A Nanobody Against 6-Carboxy-5,6,7,8-Tetrahydropterin Synthase

A phenylalanine on a β-strand is the lone aromatic residue in the site considered here, on the bacterial enzyme 6-carboxy-5,6,7,8-tetrahydropterin synthase. Around it lie a neighboring strand, a loop and a short helix. The binder is a nanobody of 113 residues, numbered sequentially along the chain and not by an antibody scheme. All structures and binding effects are computed, not measured, and may be mistaken.

Target sequence: MYRLKTSATFDSAHFLAGYDGKCANIHGHCWRIEAEFSGEELEPVGQERGMLMDFSVIKKAVRSLADSFDHTFIFEEGSLRPATISALTDEGFSLTPVPFRPTAENFAKCFFDKFAAQGLPVTKVRVYETQDNCAEYEVD

Starting nanobody: EVQLVESGGGVVQPGGSLRLSCVASRIIYNVYVVAWYRQTPGNQRDWLATIDKSGETAYADSVKGRFTVSRDNAKNTVYLQMNSLRPEDTALYYCRDINPNYWGQGTLVTVSS

The predicted pose of the binder on its target:
Amino acid sequence: MYRLKTSATFDSAHFLAGYDGKCANIHGHCWRIEAEFSGEELEPVGQERGMLMDFSVIKKAVRSLADSFDHTFIFEEGSLRPATISALTDEGFSLTPVPFRPTAENFAKCFFDKFAAQGLPVTKVRVYETQDNCAEYEVD
Amino acid sequence: EVQLVESGGGVVQPGGSLRLSCVASRIIYNVYVVAWYRQTPGNQRDWLATIDKSGETAYADSVKGRFTVSRDNAKNTVYLQMNSLRPEDTALYYCRDINPNYWGQGTLVTVSS
């Protein structure tokens, strides 16, 4: 089995609504997405011969996903009142609502599902919230 | 891709009522938060009202008690009911999805005799 891996980063703020600790406050991370794509066979002919797939394809997909979250305030749906949402957007801030608690674990699954929905042969996604802390999701 | 389409604008006399609609295009799932804005020529868009997916709302002070926002999630439609309209309510009215950050095309409301 051949495996290709690429990564991208995005800077975002979030908070864990209802959490008993400092993570309940708005705070930021330089998030890093690492995605792994796998397959059994290399391309036999053409410009991609000897490749599982062109790195440009997976680099574009991973960067595009990272860019979609980059420099936004990520919040769980229901965790902010409409007045707060409107005040932040009127100030010109970009917000990203998500239907899950925005933990590294949930991001890993979310990003995995988005790559799979694009038809990419994703096998693992790892999300770093710091240099030392990551969560990963893979299909057994 | 999301597209928002406003409708229901028109000419109405002072004290009249009008209901605007904002319909999300068929490609996007339920829009989480929709906000209504209005704009007069040469000015910034002014926030009026916001509704989230659960139906919770917020209003600008200038329209509280006169405007009501509601939504029908099955139809991907948000409504703005405008009552007791005044000449100063004359504007181009927009709906906005905060993510992706989409604006509709606008629907004109004119309040005059």

In the starting model, the nanobody's CDR1 places Tyr32 against the target's Phe75, Glu77 and Pro97, and Val33 against Ile85. CDR2 gathers around the target's Pro82, while framework residues Tyr37 and Trp47 hydrogen-bond to Asp90 and Ser86 on the helix. In CDR3, Ile98 touches the target's Thr89, and Asn99 lies along Leu95, Thr96 and Pro97. Each design alters the incumbent, the best nanobody so far, and is compared with it.

Our model suggests that E56A, in CDR2, has essentially no effect on recognition of the target. Alanine rests against the target's Pro82 just as glutamate does, which implies that the carboxylate adds little here. The starting nanobody remains the incumbent.

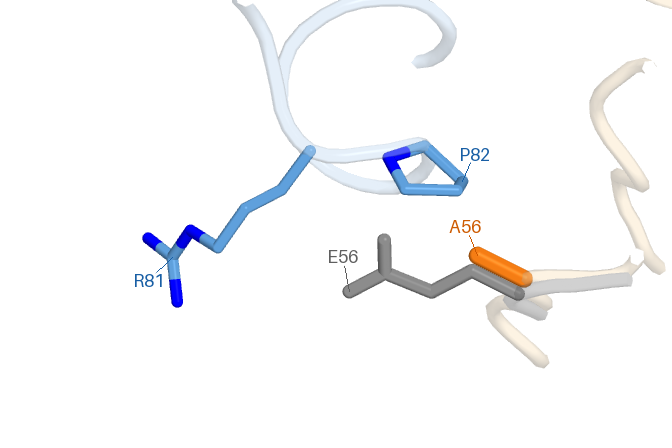
E56A near the target's Arg81 and Pro82, with the old side chain in gray, the new one in orange and target residues in blue. Throughout, dashed lines are the polar contacts of just the one model drawn; the text goes by what most predictions agree on, which may be fewer bonds.

Introducing T50I into CDR2 decreases the predicted affinity. Thr50 touches the target's Pro82 and hydrogen-bonds to Ser86. Isoleucine is larger and has no hydroxyl, so crowding or the lost bond could be responsible, but the variant cannot be placed reliably on the target. Thr50 stays.

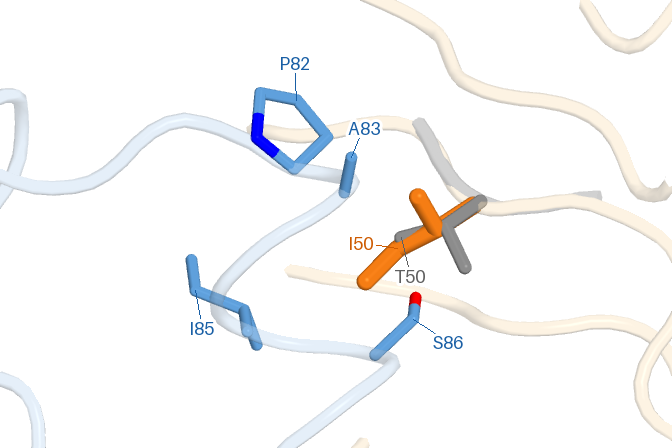
T50I laid onto the incumbent's pose, near the target's Pro82, Ala83, Ile85 and Ser86.

Bearing Y32S in CDR1, the nanobody is expected to bind less strongly, and its position becomes uncertain. Tyr32 combines broad contact across the target's Phe75, Glu77 and Pro97 with a hydrogen bond to the Gly78 backbone. Serine also has a hydroxyl, but is probably too short to do either job. The substitution is dropped.

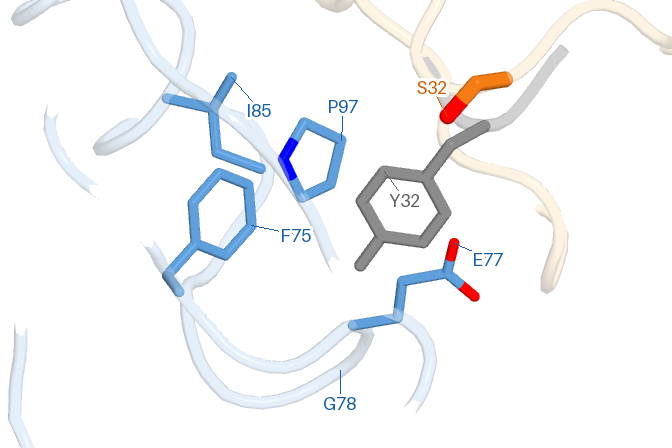
Y32S laid onto the incumbent's pose, near the target's Phe75, Glu77, Gly78 and Pro97.

The model suggests that N101K, in CDR3, enhances recognition. Neither asparagine nor lysine touches the target consistently, so the effect appears indirect. Nearby, the binder's Ile98 gains contacts with the target's Phe75, Ile85 and Pro97, while Asn99 gives up its hydrogen bond to Thr96 and its contact with Pro97. The loop may be settling so as to bury more nonpolar surface. This design becomes the incumbent.

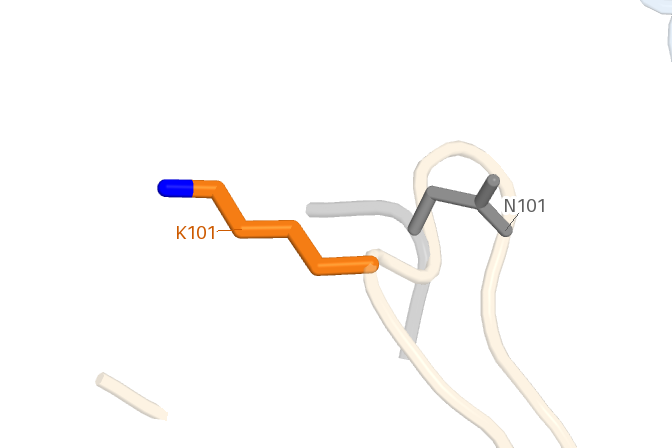
N101K, with the old binder laid onto the new pose and no target residue close enough to show.

Introducing K53R in CDR2 together with I98V in CDR3 sharply decreases the predicted affinity. In the incumbent, Lys53 forms a salt bridge with the target's Glu77, and Ile98 nestles among Phe75, Ile85, Leu95 and Pro97. Arginine keeps the charge but changes its geometry, and valine is a carbon shorter than isoleucine. No dependable pose emerges, and this design cannot separate the two effects. Both substitutions are discarded.

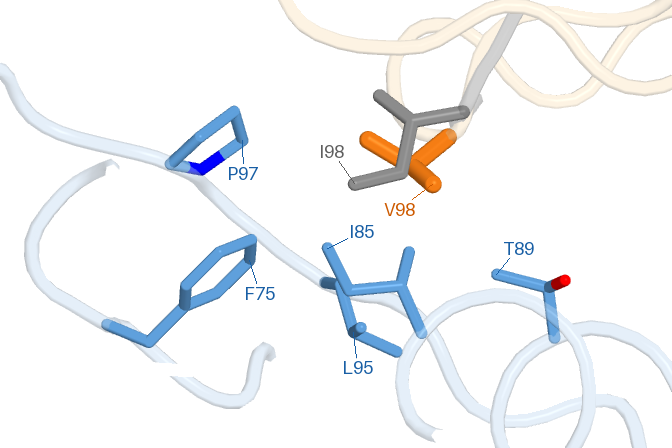
I98V near the target's Phe75, Ile85, Leu95 and Pro97.

Bearing T57S in CDR2 and I98M in CDR3, the nanobody is predicted to bind more strongly. Residue 57 only grazes the target's Pro82, before and after. Methionine meets the same four nonpolar residues as isoleucine, and its longer, flexible chain may fit them more comfortably. Elsewhere, the binder's Trp47 gains contact with Ala83, and its Arg96 forms a salt bridge with Asp90. Neither substitution can be credited alone, and both pass into the new incumbent.

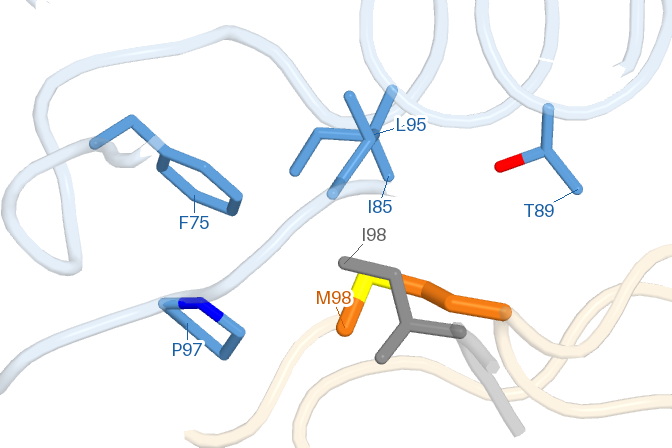
I98M near the target's Phe75, Ile85, Leu95 and Pro97.

Our model suggests that N99T, in CDR3, greatly hinders recognition. Asn99 by now has no steady contact with the target, nor does threonine make one. Yet the binder's Tyr32 loses touch with Ile85, Trp47 parts from Ala83, and the salt bridge from Arg96 to Asp90 disappears. Threonine branches close to the backbone and may disfavor the loop shape that asparagine allows. Asn99 is retained.

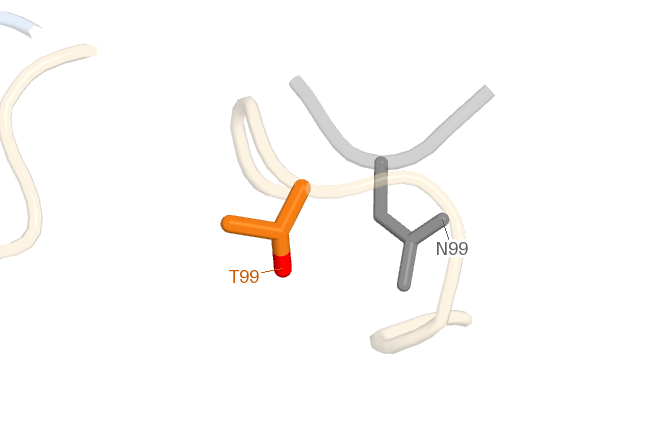
N99T, with no target residue close enough to show.

Introducing Y32F and T50A together decreases the computed affinity. Phenylalanine preserves the ring's contacts with the target's Phe75, Glu77, Ile85 and Pro97, and alanine still touches Pro82. Each, however, lacks a hydroxyl, and the hydrogen bonds to Gly78 and Ser86 vanish. These bonds plausibly account for the decline, although their separate shares are unknown. The incumbent stands.

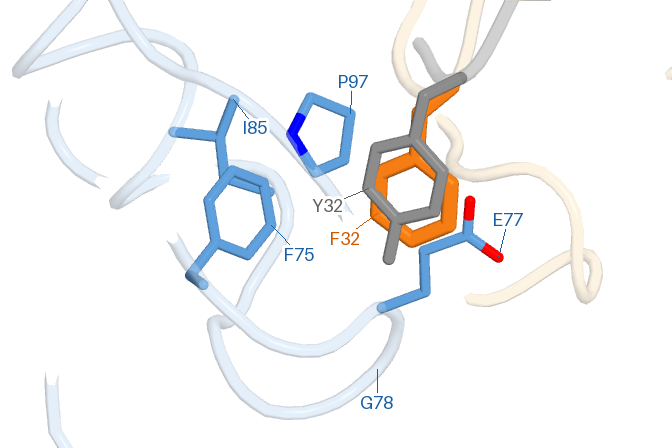
Y32F near the target's Phe75, Glu77, Gly78, Ile85 and Pro97.

Bearing Y32A, the nanobody is expected to bind far less strongly, and the model finds no convincing placement for it. A methyl group presumably can neither cover the surface around the target's Phe75 and Pro97 nor replace the hydrogen bond to Gly78. Tyrosine is kept.

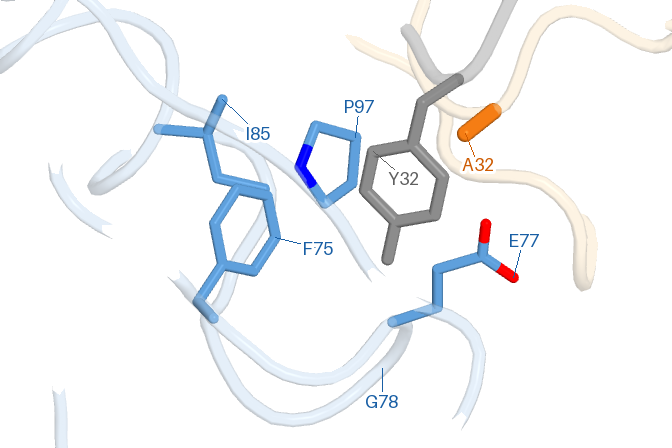
Y32A near the target's Phe75, Glu77, Gly78, Ile85 and Pro97.

The model suggests that Y32R severely hinders recognition. Arginine is long and could in principle pair with the target's Glu77, but no reliable pose results. A flexible, charged chain is probably a poor replacement for a flat ring lying on largely nonpolar neighbors. The incumbent is unchanged.

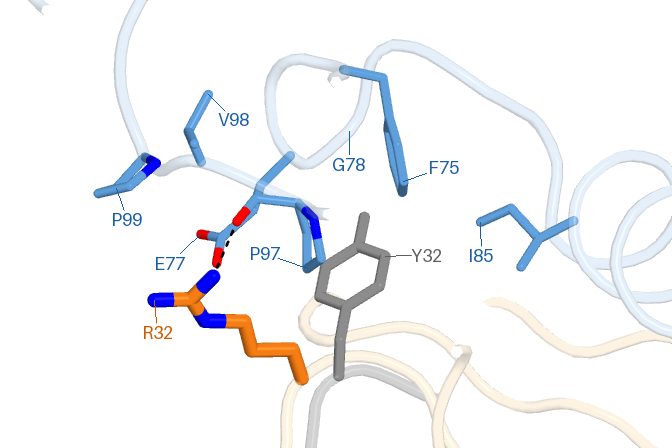
Y32R near the target's Phe75, Glu77, Gly78, Ile85 and Pro97.

Introducing A58G into CDR2 increases the predicted affinity. Alanine sits against the target's Pro82 and Ala83, whereas glycine merely brushes Pro82, so the contacts do not explain the gain. Removing the methyl group might ease a tight approach to the helix or free the binder's backbone. This design takes over as the incumbent.

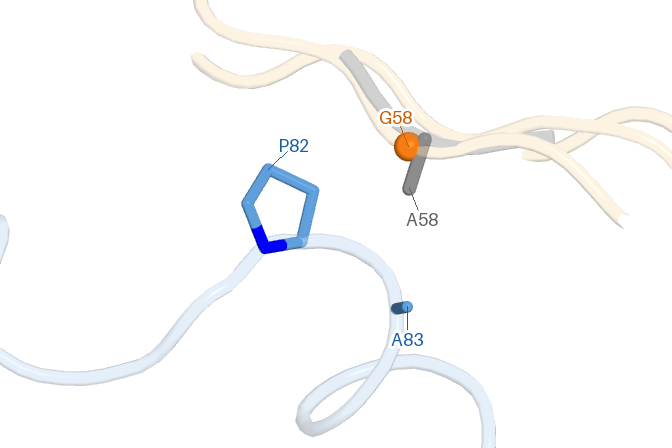
A58G near the target's Pro82 and Ala83.

Bearing Y32L, the nanobody is predicted to bind much less strongly. Leucine still reaches the target's Glu77 and Pro97 but loses Phe75, Ile85 and the hydrogen bond to Gly78. Hydrophobicity alone seems insufficient without tyrosine's length and shape, and the substitution is set aside.

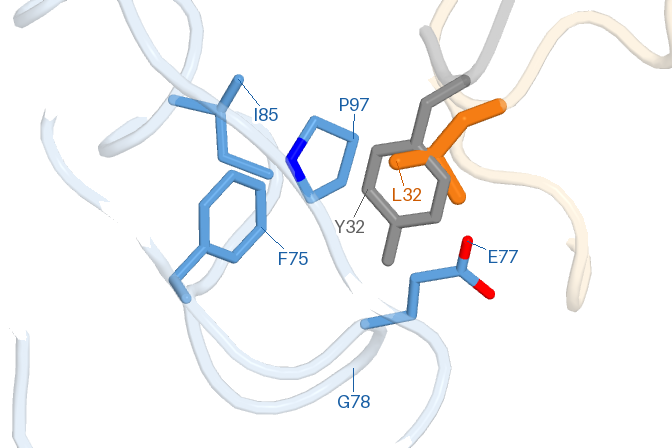
Y32L near the target's Phe75, Glu77, Gly78, Ile85 and Pro97.

Our model suggests that M98V greatly hinders recognition. Met98 touches the target's Phe75, Leu95 and Pro97, but valine reaches only Pro97, and the binder's Tyr32 also slips off Ile85. The shorter chain probably leaves this nonpolar patch underfilled. I98V may therefore have contributed to the earlier predicted loss alongside K53R. Methionine remains.

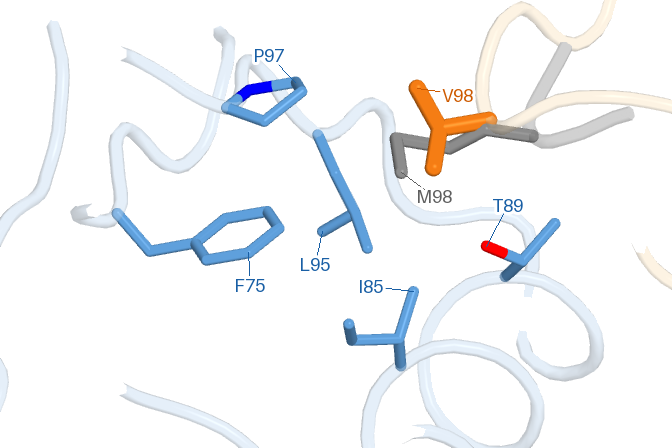
M98V near the target's Phe75, Ile85, Leu95 and Pro97.

Introducing M98T sharply decreases the computed affinity. In place of methionine's close packing, threonine makes only glancing contact with the target's Ile85, Thr89 and Leu95. It is about as short as valine and also brings a hydroxyl into greasy surroundings, both likely drawbacks. The incumbent holds.

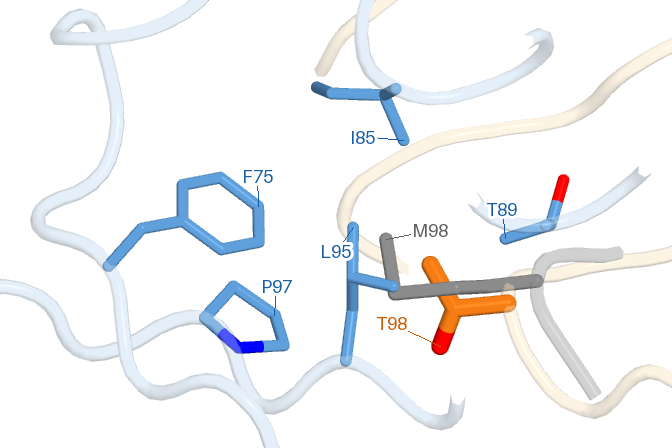
M98T near the target's Phe75, Ile85, Thr89, Leu95 and Pro97.

Bearing Y32D and, in CDR3, R96E, the nanobody is expected to bind far less strongly. Aspartate removes the tyrosine ring and puts negative charge near the target's Glu77. Glutamate reverses the charge of the binder's Arg96, which in the incumbent lightly touches Asp90. Repulsion is plausible at both places, but with no trustworthy pose and two simultaneous changes, the cause stays unresolved. Neither is adopted.

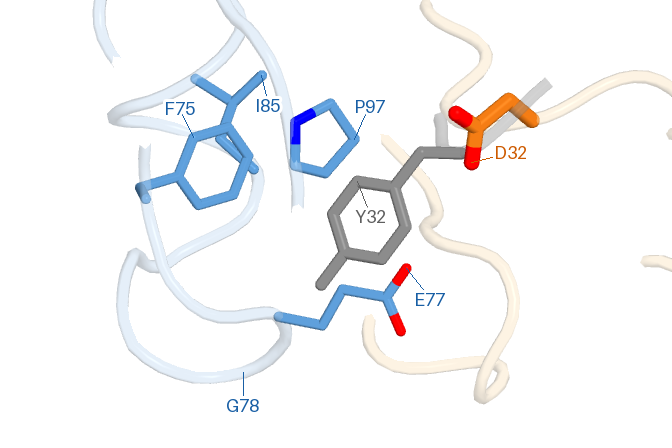
Y32D laid onto the incumbent's pose, near the target's Phe75, Glu77, Gly78 and Pro97.

The best design overall carries T57S, A58G, I98M and N101K. It is predicted to bind far better than the starting nanobody, although its modelled interface is only moderately certain.

Final nanobody: EVQLVESGGGVVQPGGSLRLSCVASRIIYNVYVVAWYRQTPGNQRDWLATIDKSGESGYADSVKGRFTVSRDNAKNTVYLQMNSLRPEDTALYYCRDMNPKYWGQGTLVTVSS

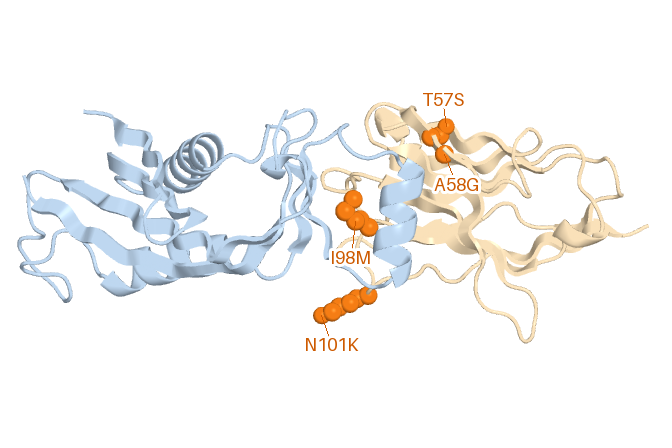
The final complex, with the target in pale blue, the binder in pale orange and side chains that differ from the start as orange spheres.

The predictions favor a binder that covers the target's nonpolar patch around Phe75 and Pro97 with two side chains. One is tyrosine at position 32, whose ring spans the patch while its hydroxyl reaches the Gly78 backbone. The other is a long hydrophobic residue at position 98, methionine in the best design, which extends to Leu95. Along the target's helix, the favored arrangement keeps Thr50 and Trp47 hydrogen-bonded to Ser86, Tyr37 bonded to Asp90 and Val33 against Ile85. Near Pro82, binder position 58 does better as glycine, and position 56 accepts glutamate or alanine. Asn99 and Lys101 are preferred in CDR3 despite making no steady contact, perhaps because they shape the loop.

The predictions disfavor small, aliphatic or charged residues at position 32, short ones at 98, isoleucine at 50 and threonine at 99. More tentatively, they argue against placing negative charge opposite the target's Glu77 and Asp90.